The target is an ACT domain-containing protein from Archaea.

Target sequence: MMEIVSVFIQNMPGRLSQIMRELERFAIHGFSISDAGDFGIVQLCVEEPRAAMERLKQHDLIAHLTPALGIGKGDMNTVIEAFEEAGINIDEAIYAAIIDGEPMAVLKVSDTEHALDVLESTGITYR

Starting binder sequence: STKLKLLEEGPGGRRKFRYEDDDDPDDDEIELVIDRDPKSGDVDLDVYRNGEHIAHQRIPPLKSDERLIRYAEKKVEFVKQQ

In silico complex, binder last:
């Protein structure tokens, strides 16, 4: 299981570019933006998530670490069906991440421990 | 229903809330003060942990009180986790 960086932004010009500028030295594997009108949430899959979070906080950005599951894209349909049968919701995703050259989806789920049990029972490789 | 529970309401629409997440109880007492500048309409958001001021933000007026509360609730959620 992995951690991603979640960032709260007030919707104003320049906030996303600030995030990317502060993290330019980090290996960013993918990110997603959820827009709620007056604010947005940016979620970033980065190689050193705790250090990246701390860098953002040093520059007055509000960030924290969020548990997540990395799934190979070839397994996504199987995972979606297994989670549906288990009653596990996929709350957010970074769908187009690339980790060590492998295309992956990074998923935030409603019940992490239950999701891990489901993945172990299916034999699907996860990160 | 919102995780912001109104504690006090003062002059000029100043409001104090307790942040409570029934699914993730916290030993810390997290409070938010929302206050509107009557001249500009801008809103001051101030977050406190156990009485200590931990965050401040001034934002322009939002289109409705519902939007303001939604914004503030999510901001407190992030700030308390820092």

All structures and binding effects here are model predictions, and experiments might show something different.

## Candidate 1: positions 62, 71 and 75

The model says L62->H, Y71->I and K75->P together greatly weaken the interface. In the starting binder, loop residue L62 rests against target D38, while on the helix Y71 touches target F8, Q10, D38 and F39, and K75 lies against F8. The variant has no reliable pose. Losing a broad aromatic ring could hurt, as could putting a proline in a helix, but this candidate cannot separate the causes.

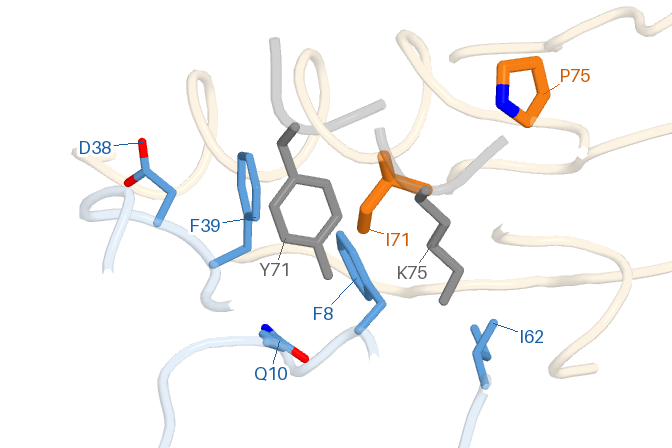
Y71->I and K75->P laid onto the earlier pose near target F8, Q10, D38 and F39, with old side chains gray, new ones orange and target residues blue. Here and below, any dashes link polar atoms that lie close in one sampled model; the description keeps to bonds found in a majority of the models.

## Candidate 2: position 75

K75->Y is predicted to improve binding. Where the lysine touches only target F8, the tyrosine also reaches target I62. An aromatic ring plausibly suits these two hydrophobic side chains, and the gain comes even though binder Q57 loses its hydrogen bond to target Q10. This becomes the baseline, the design that new mutations are made on and compared with.

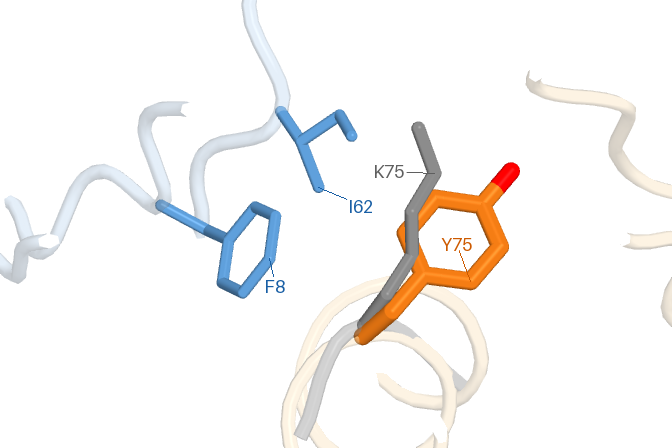
K75->Y beside target F8 and I62.

## Candidate 3: position 60

Between the baseline and the P60->A variant, the better predicted binder is the variant. The loop proline only grazes target Q10, whereas alanine makes a backbone hydrogen bond to it and sits against target M12. Proline lacks a backbone NH and restricts a loop's shape, so replacing it may allow a closer fit.

Other contacts shift too. Binder F78 picks up target A63, while binder K74 leaves target I41, V79 leaves I62, and R70 loses a hydrogen bond to the backbone of A36. A60 joins the baseline.

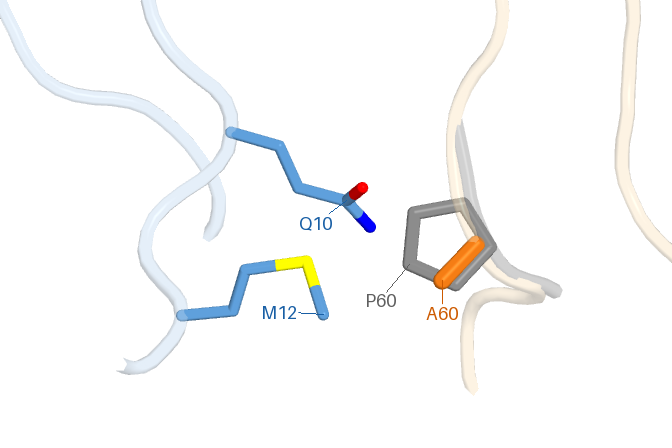
P60->A with target Q10 and M12, the old binder laid onto the new pose.

## Candidate 4: position 57

According to the model, Q57->A weakens the interface severely. This strand position touches target I62 as either glutamine or alanine, so the contacts do not explain the drop. The baseline keeps Q57.

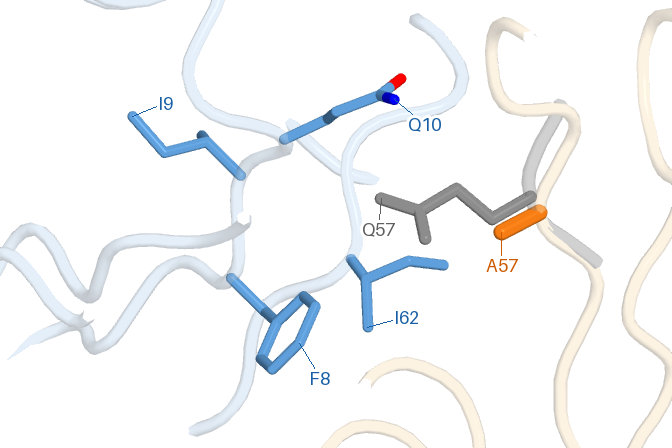
Q57->A near target F8, I9, Q10 and I62.

## Candidate 5: positions 56, 64 and 72

H56->K, S64->T and A72->G together have essentially no effect on predicted binding. On the binder's strand, lysine brushes target I62 as lightly as histidine does. Positions 64 and 72 make no lasting target contact before or after. Binder Q57 gains a hydrogen bond to the backbone of target F8, with no overall benefit, and the baseline stays.

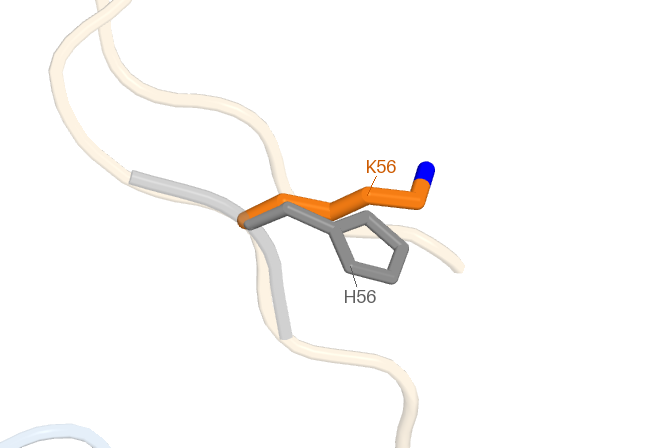
H56->K, with no target residue close enough to draw.

## Candidate 6: position 71

Set against the Y71->V variant, the baseline is by far the better predicted binder. Tyrosine spans target F8, Q10, D38 and F39, but valine keeps only D38, and binder K74 loses its contact with F8 too. Valine is probably too short to cover this mixed aromatic and polar patch, and its branched shape is also less suited to a helix. Because this mutation stands alone, it shows how much the modelled interface depends on Y71.

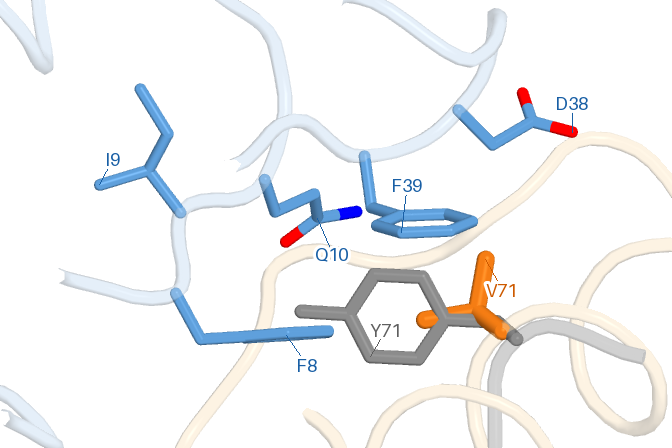
Y71->V facing target F8, Q10, D38 and F39.

## Candidate 7: positions 59, 62 and 67

In the model, I59->V, L62->A and R67->V leave a far weaker interface, with no dependable pose. In the baseline, binder I59 leans on target Q10, L62 leans on target D38, and R67 forms a salt bridge with that same aspartate. All three side chains shrink, and the positive charge goes. Stripping D38 of these partners is a plausible cause, though no single mutation can be blamed.

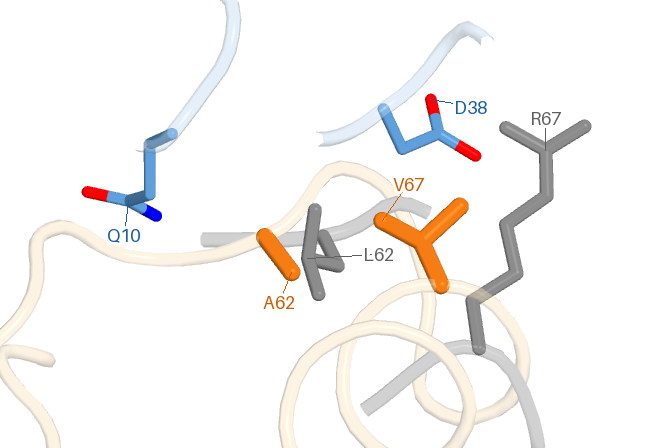
R67->V and L62->A near target Q10 and D38.

## Candidate 8: position 57

Q57->W is expected to weaken binding sharply. Glutamine sits against target I62, and with tryptophan the model cannot place the binder with confidence. The bulky ring may not fit, but size cannot be the whole story at this position, since alanine also fares badly on this baseline.

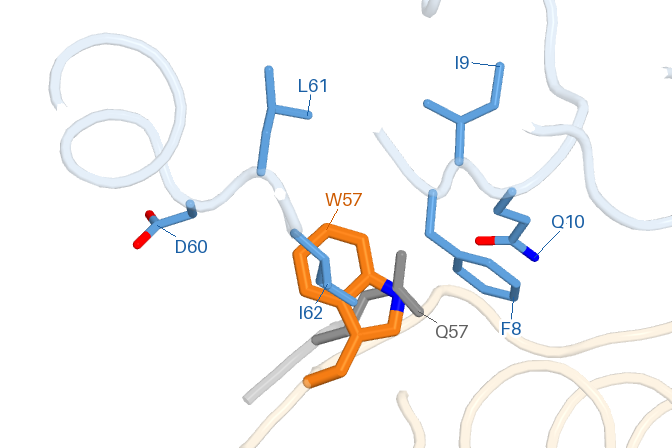
Q57->W among target F8, Q10, D60 and I62.

## Candidate 9: positions 56, 57 and 75

Of the baseline and the variant carrying H56->K, Q57->A and Y75->A, the model favors the variant. Binder position 56 moves from grazing target I62 to resting on target D60, a suitable neighbor for a positive lysine. A57 keeps the contact with I62, while A75 gives it up and holds on to target F8. Binder V79 regains I62, Y71 adds a hydrogen bond to the backbone of target Q10, and Q81 loses target H64.

Context matters here: Q57->A alone is very damaging, H56->K appears earlier in a neutral set, and Y75->A removes a ring that helped. Perhaps two small side chains together let the binder's strand and helix settle differently against the target. No one mutation can take the credit, and all three enter the baseline.

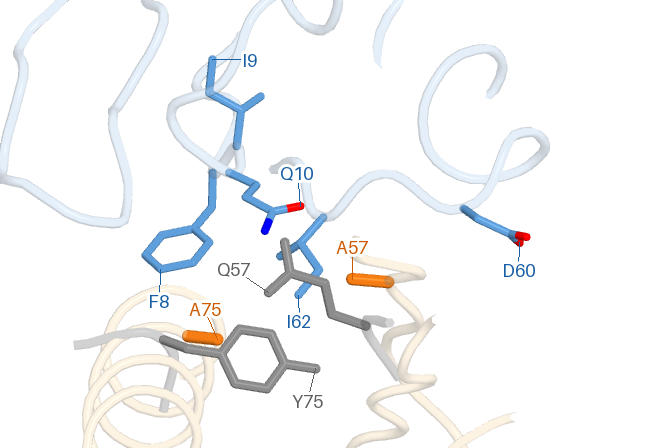
Q57->A and Y75->A near target F8, Q10, D60 and I62.

## Candidate 10: positions 55, 56 and 58

The model says A55->G, K56->D and R58->Y substantially weaken the interface. All three lie on the binder's strand. Glycine loses alanine's faint contact with target I62, and position 58 only skims target R15 and D60 either way. The clearest change is at 56, where a negative charge replaces a positive one beside target D60. Repulsion is a likely contributor, although a more flexible strand could also play a part.

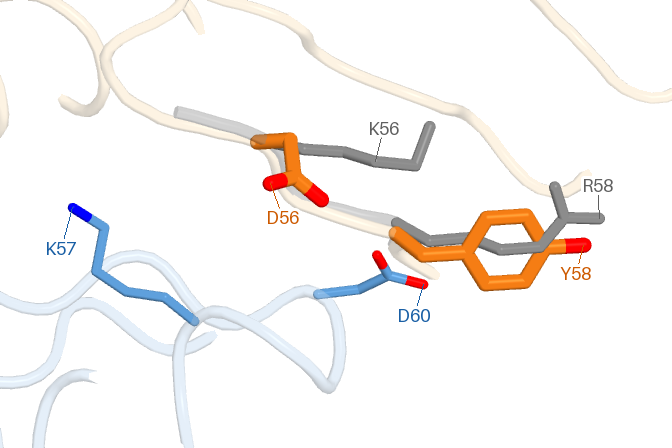
K56->D and R58->Y near target K57 and D60.

## Candidate 11: position 64

S64->T leaves predicted binding about where it is. Neither serine nor threonine keeps in contact with the target from this binder loop, so the extra methyl group has no evident partner. The baseline keeps serine.

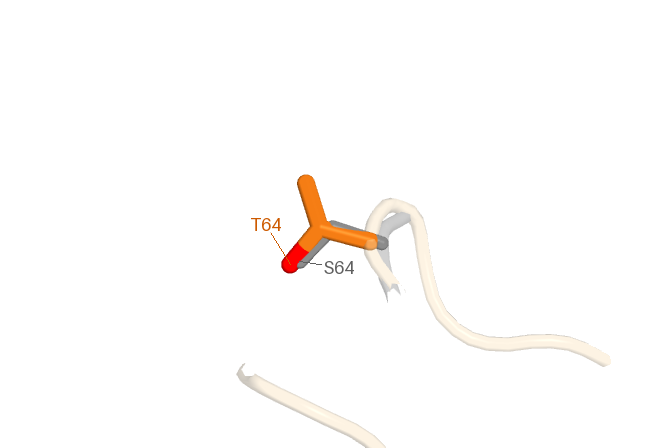
S64->T, with no target residue near enough to show.

## Candidate 12: positions 12, 54 and 64

Comparing the baseline with the G12->D, I54->V and S64->T variant, neither is clearly the better predicted binder. Binder loop positions 12 and 64 remain without a stable target contact. On the strand, I54 only brushes target K57, while V54 makes a backbone hydrogen bond to it. Meanwhile binder V79 loses target I62. The gain and loss may cancel, or both may matter little, and the baseline stands.

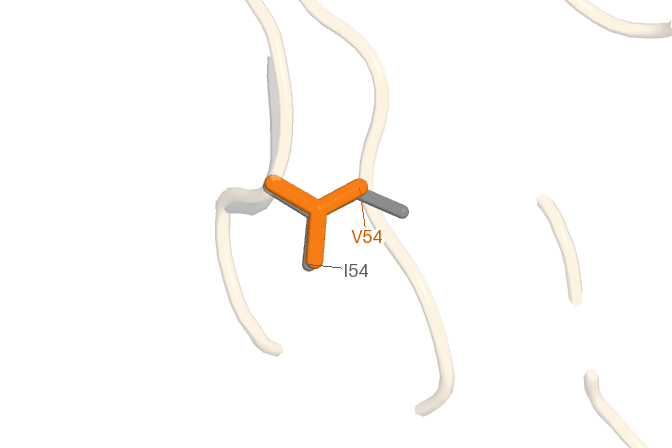
I54->V, with no target residue within drawing range.

## Candidate 13: position 78

The model finds that F78->Y weakens the interface. From the binder's helix, phenylalanine lies across target S6, V7, F8, I41, I62, A63 and H64, with a backbone hydrogen bond to H64. Tyrosine hydrogen-bonds to both the side chain and backbone of S6, and binder R58 gains a backbone hydrogen bond with target D60. However, the contacts with V7 and A63 and the bond to H64 disappear. The added hydroxyl seems to shift a well-seated ring, costing more than the new bonds return. F78 stays.

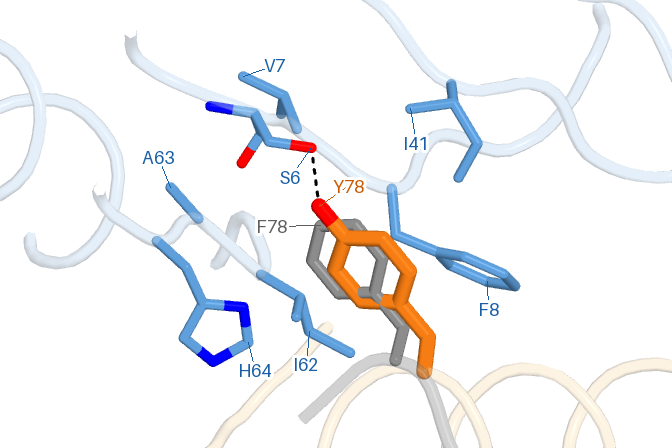
F78->Y against target S6, V7, F8, I41, I62, A63 and H64.

## Candidate 14: positions 62, 71 and 75

L62->F, Y71->R and A75->K are predicted to weaken binding drastically, and no trustworthy pose emerges. The mutations disturb binder L62 on target D38, A75 on target F8, and Y71 with its broad footprint and hydrogen bond to the backbone of target Q10. A flexible, charged arginine is probably a poor substitute for that ring. This fits the result with valine, but the other two mutations may share the blame.

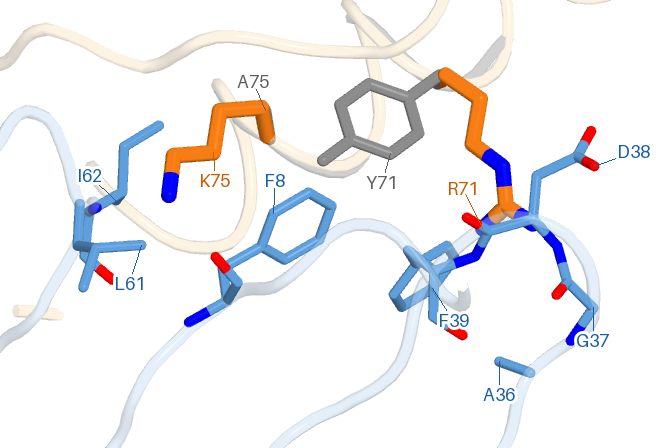
Y71->R and A75->K laid onto the earlier pose near target F8, D38, F39 and I62.

## Candidate 15: position 12

Between the baseline and the G12->D variant, the model has no real preference. This binder loop position has no persistent target contact as glycine or aspartate, which probably explains why the charge is tolerated. A backbone hydrogen bond appears between binder R58 and target D60 without a clear gain, so G12 remains.

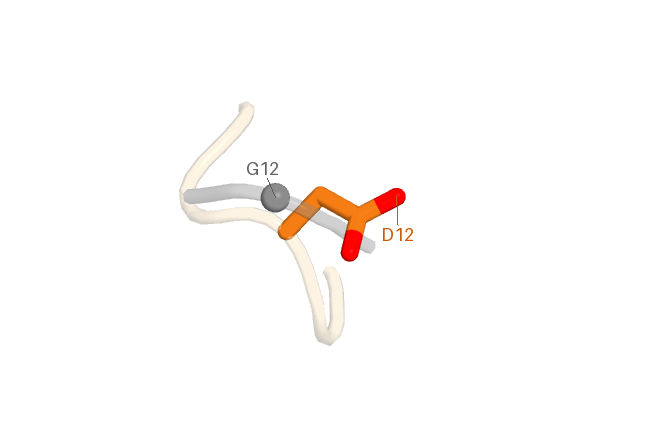
G12->D, with no target residue close enough to appear.

## Candidate 16: position 65

The model says D65->E leaves the interface intact. The mutation lengthens an acidic side chain on the binder's helix, and neither version holds a contact with the target. The baseline is unchanged.

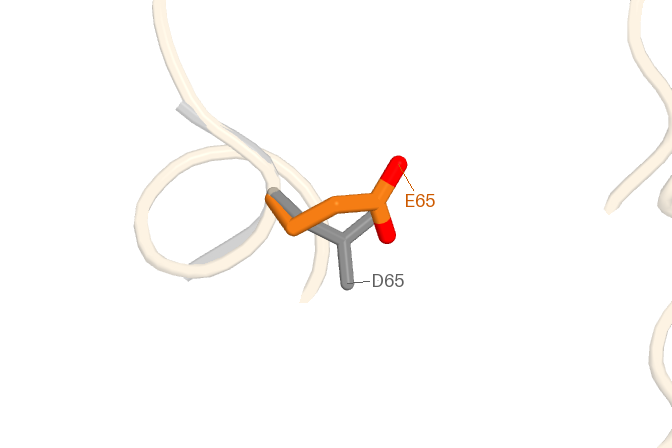
D65->E, with no target residue near enough to draw.

## The resulting design

The best design overall is candidate 9, which differs from the start by H56->K, Q57->A, P60->A and K75->A, the last by way of tyrosine. It is predicted to bind far better than the starting design, with a confidently modelled interface.

Final binder sequence: STKLKLLEEGPGGRRKFRYEDDDDPDDDEIELVIDRDPKSGDVDLDVYRNGEHIAKARIAPLKSDERLIRYAEKAVEFVKQQ

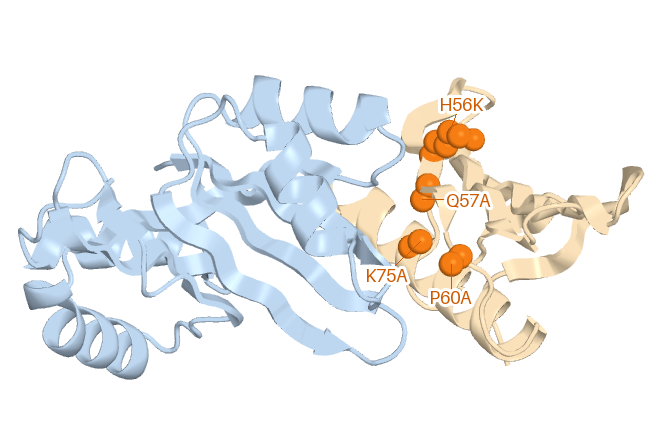
The whole final complex, with the target pale blue, the binder pale orange and side chains that differ from the start as orange spheres.

## What this target wants

The predictions favor two aromatic anchors on the binder's helix: tyrosine at 71, covering target F8, Q10, D38 and F39, and phenylalanine at 78, spanning the surface around F8, I41, I62 and H64. Binder K74 and V79 add supporting contacts. In the binder's loop, alanine at 60 is preferred to proline and allows a backbone hydrogen bond to target Q10.

The favored design also places positive side chains by the target's aspartates, K56 at D60 and R67 at D38, with binder L62 on D38 and I59 on Q10. These positions were only changed in groups, so their individual worth is less certain. Alanines at binder 57 and 75 are favored as a set with K56, while the tested changes at 12, 64 and 65 make little difference.

The predictions argue against giving up the ring at binder 71, adding a hydroxyl at 78, or changing 57 alone to alanine or tryptophan. More tentatively, they disfavor proline at 75 and a negative charge beside target D60. An extra hydrogen bond does not by itself mean better predicted binding, especially if it costs the close fit of an anchor.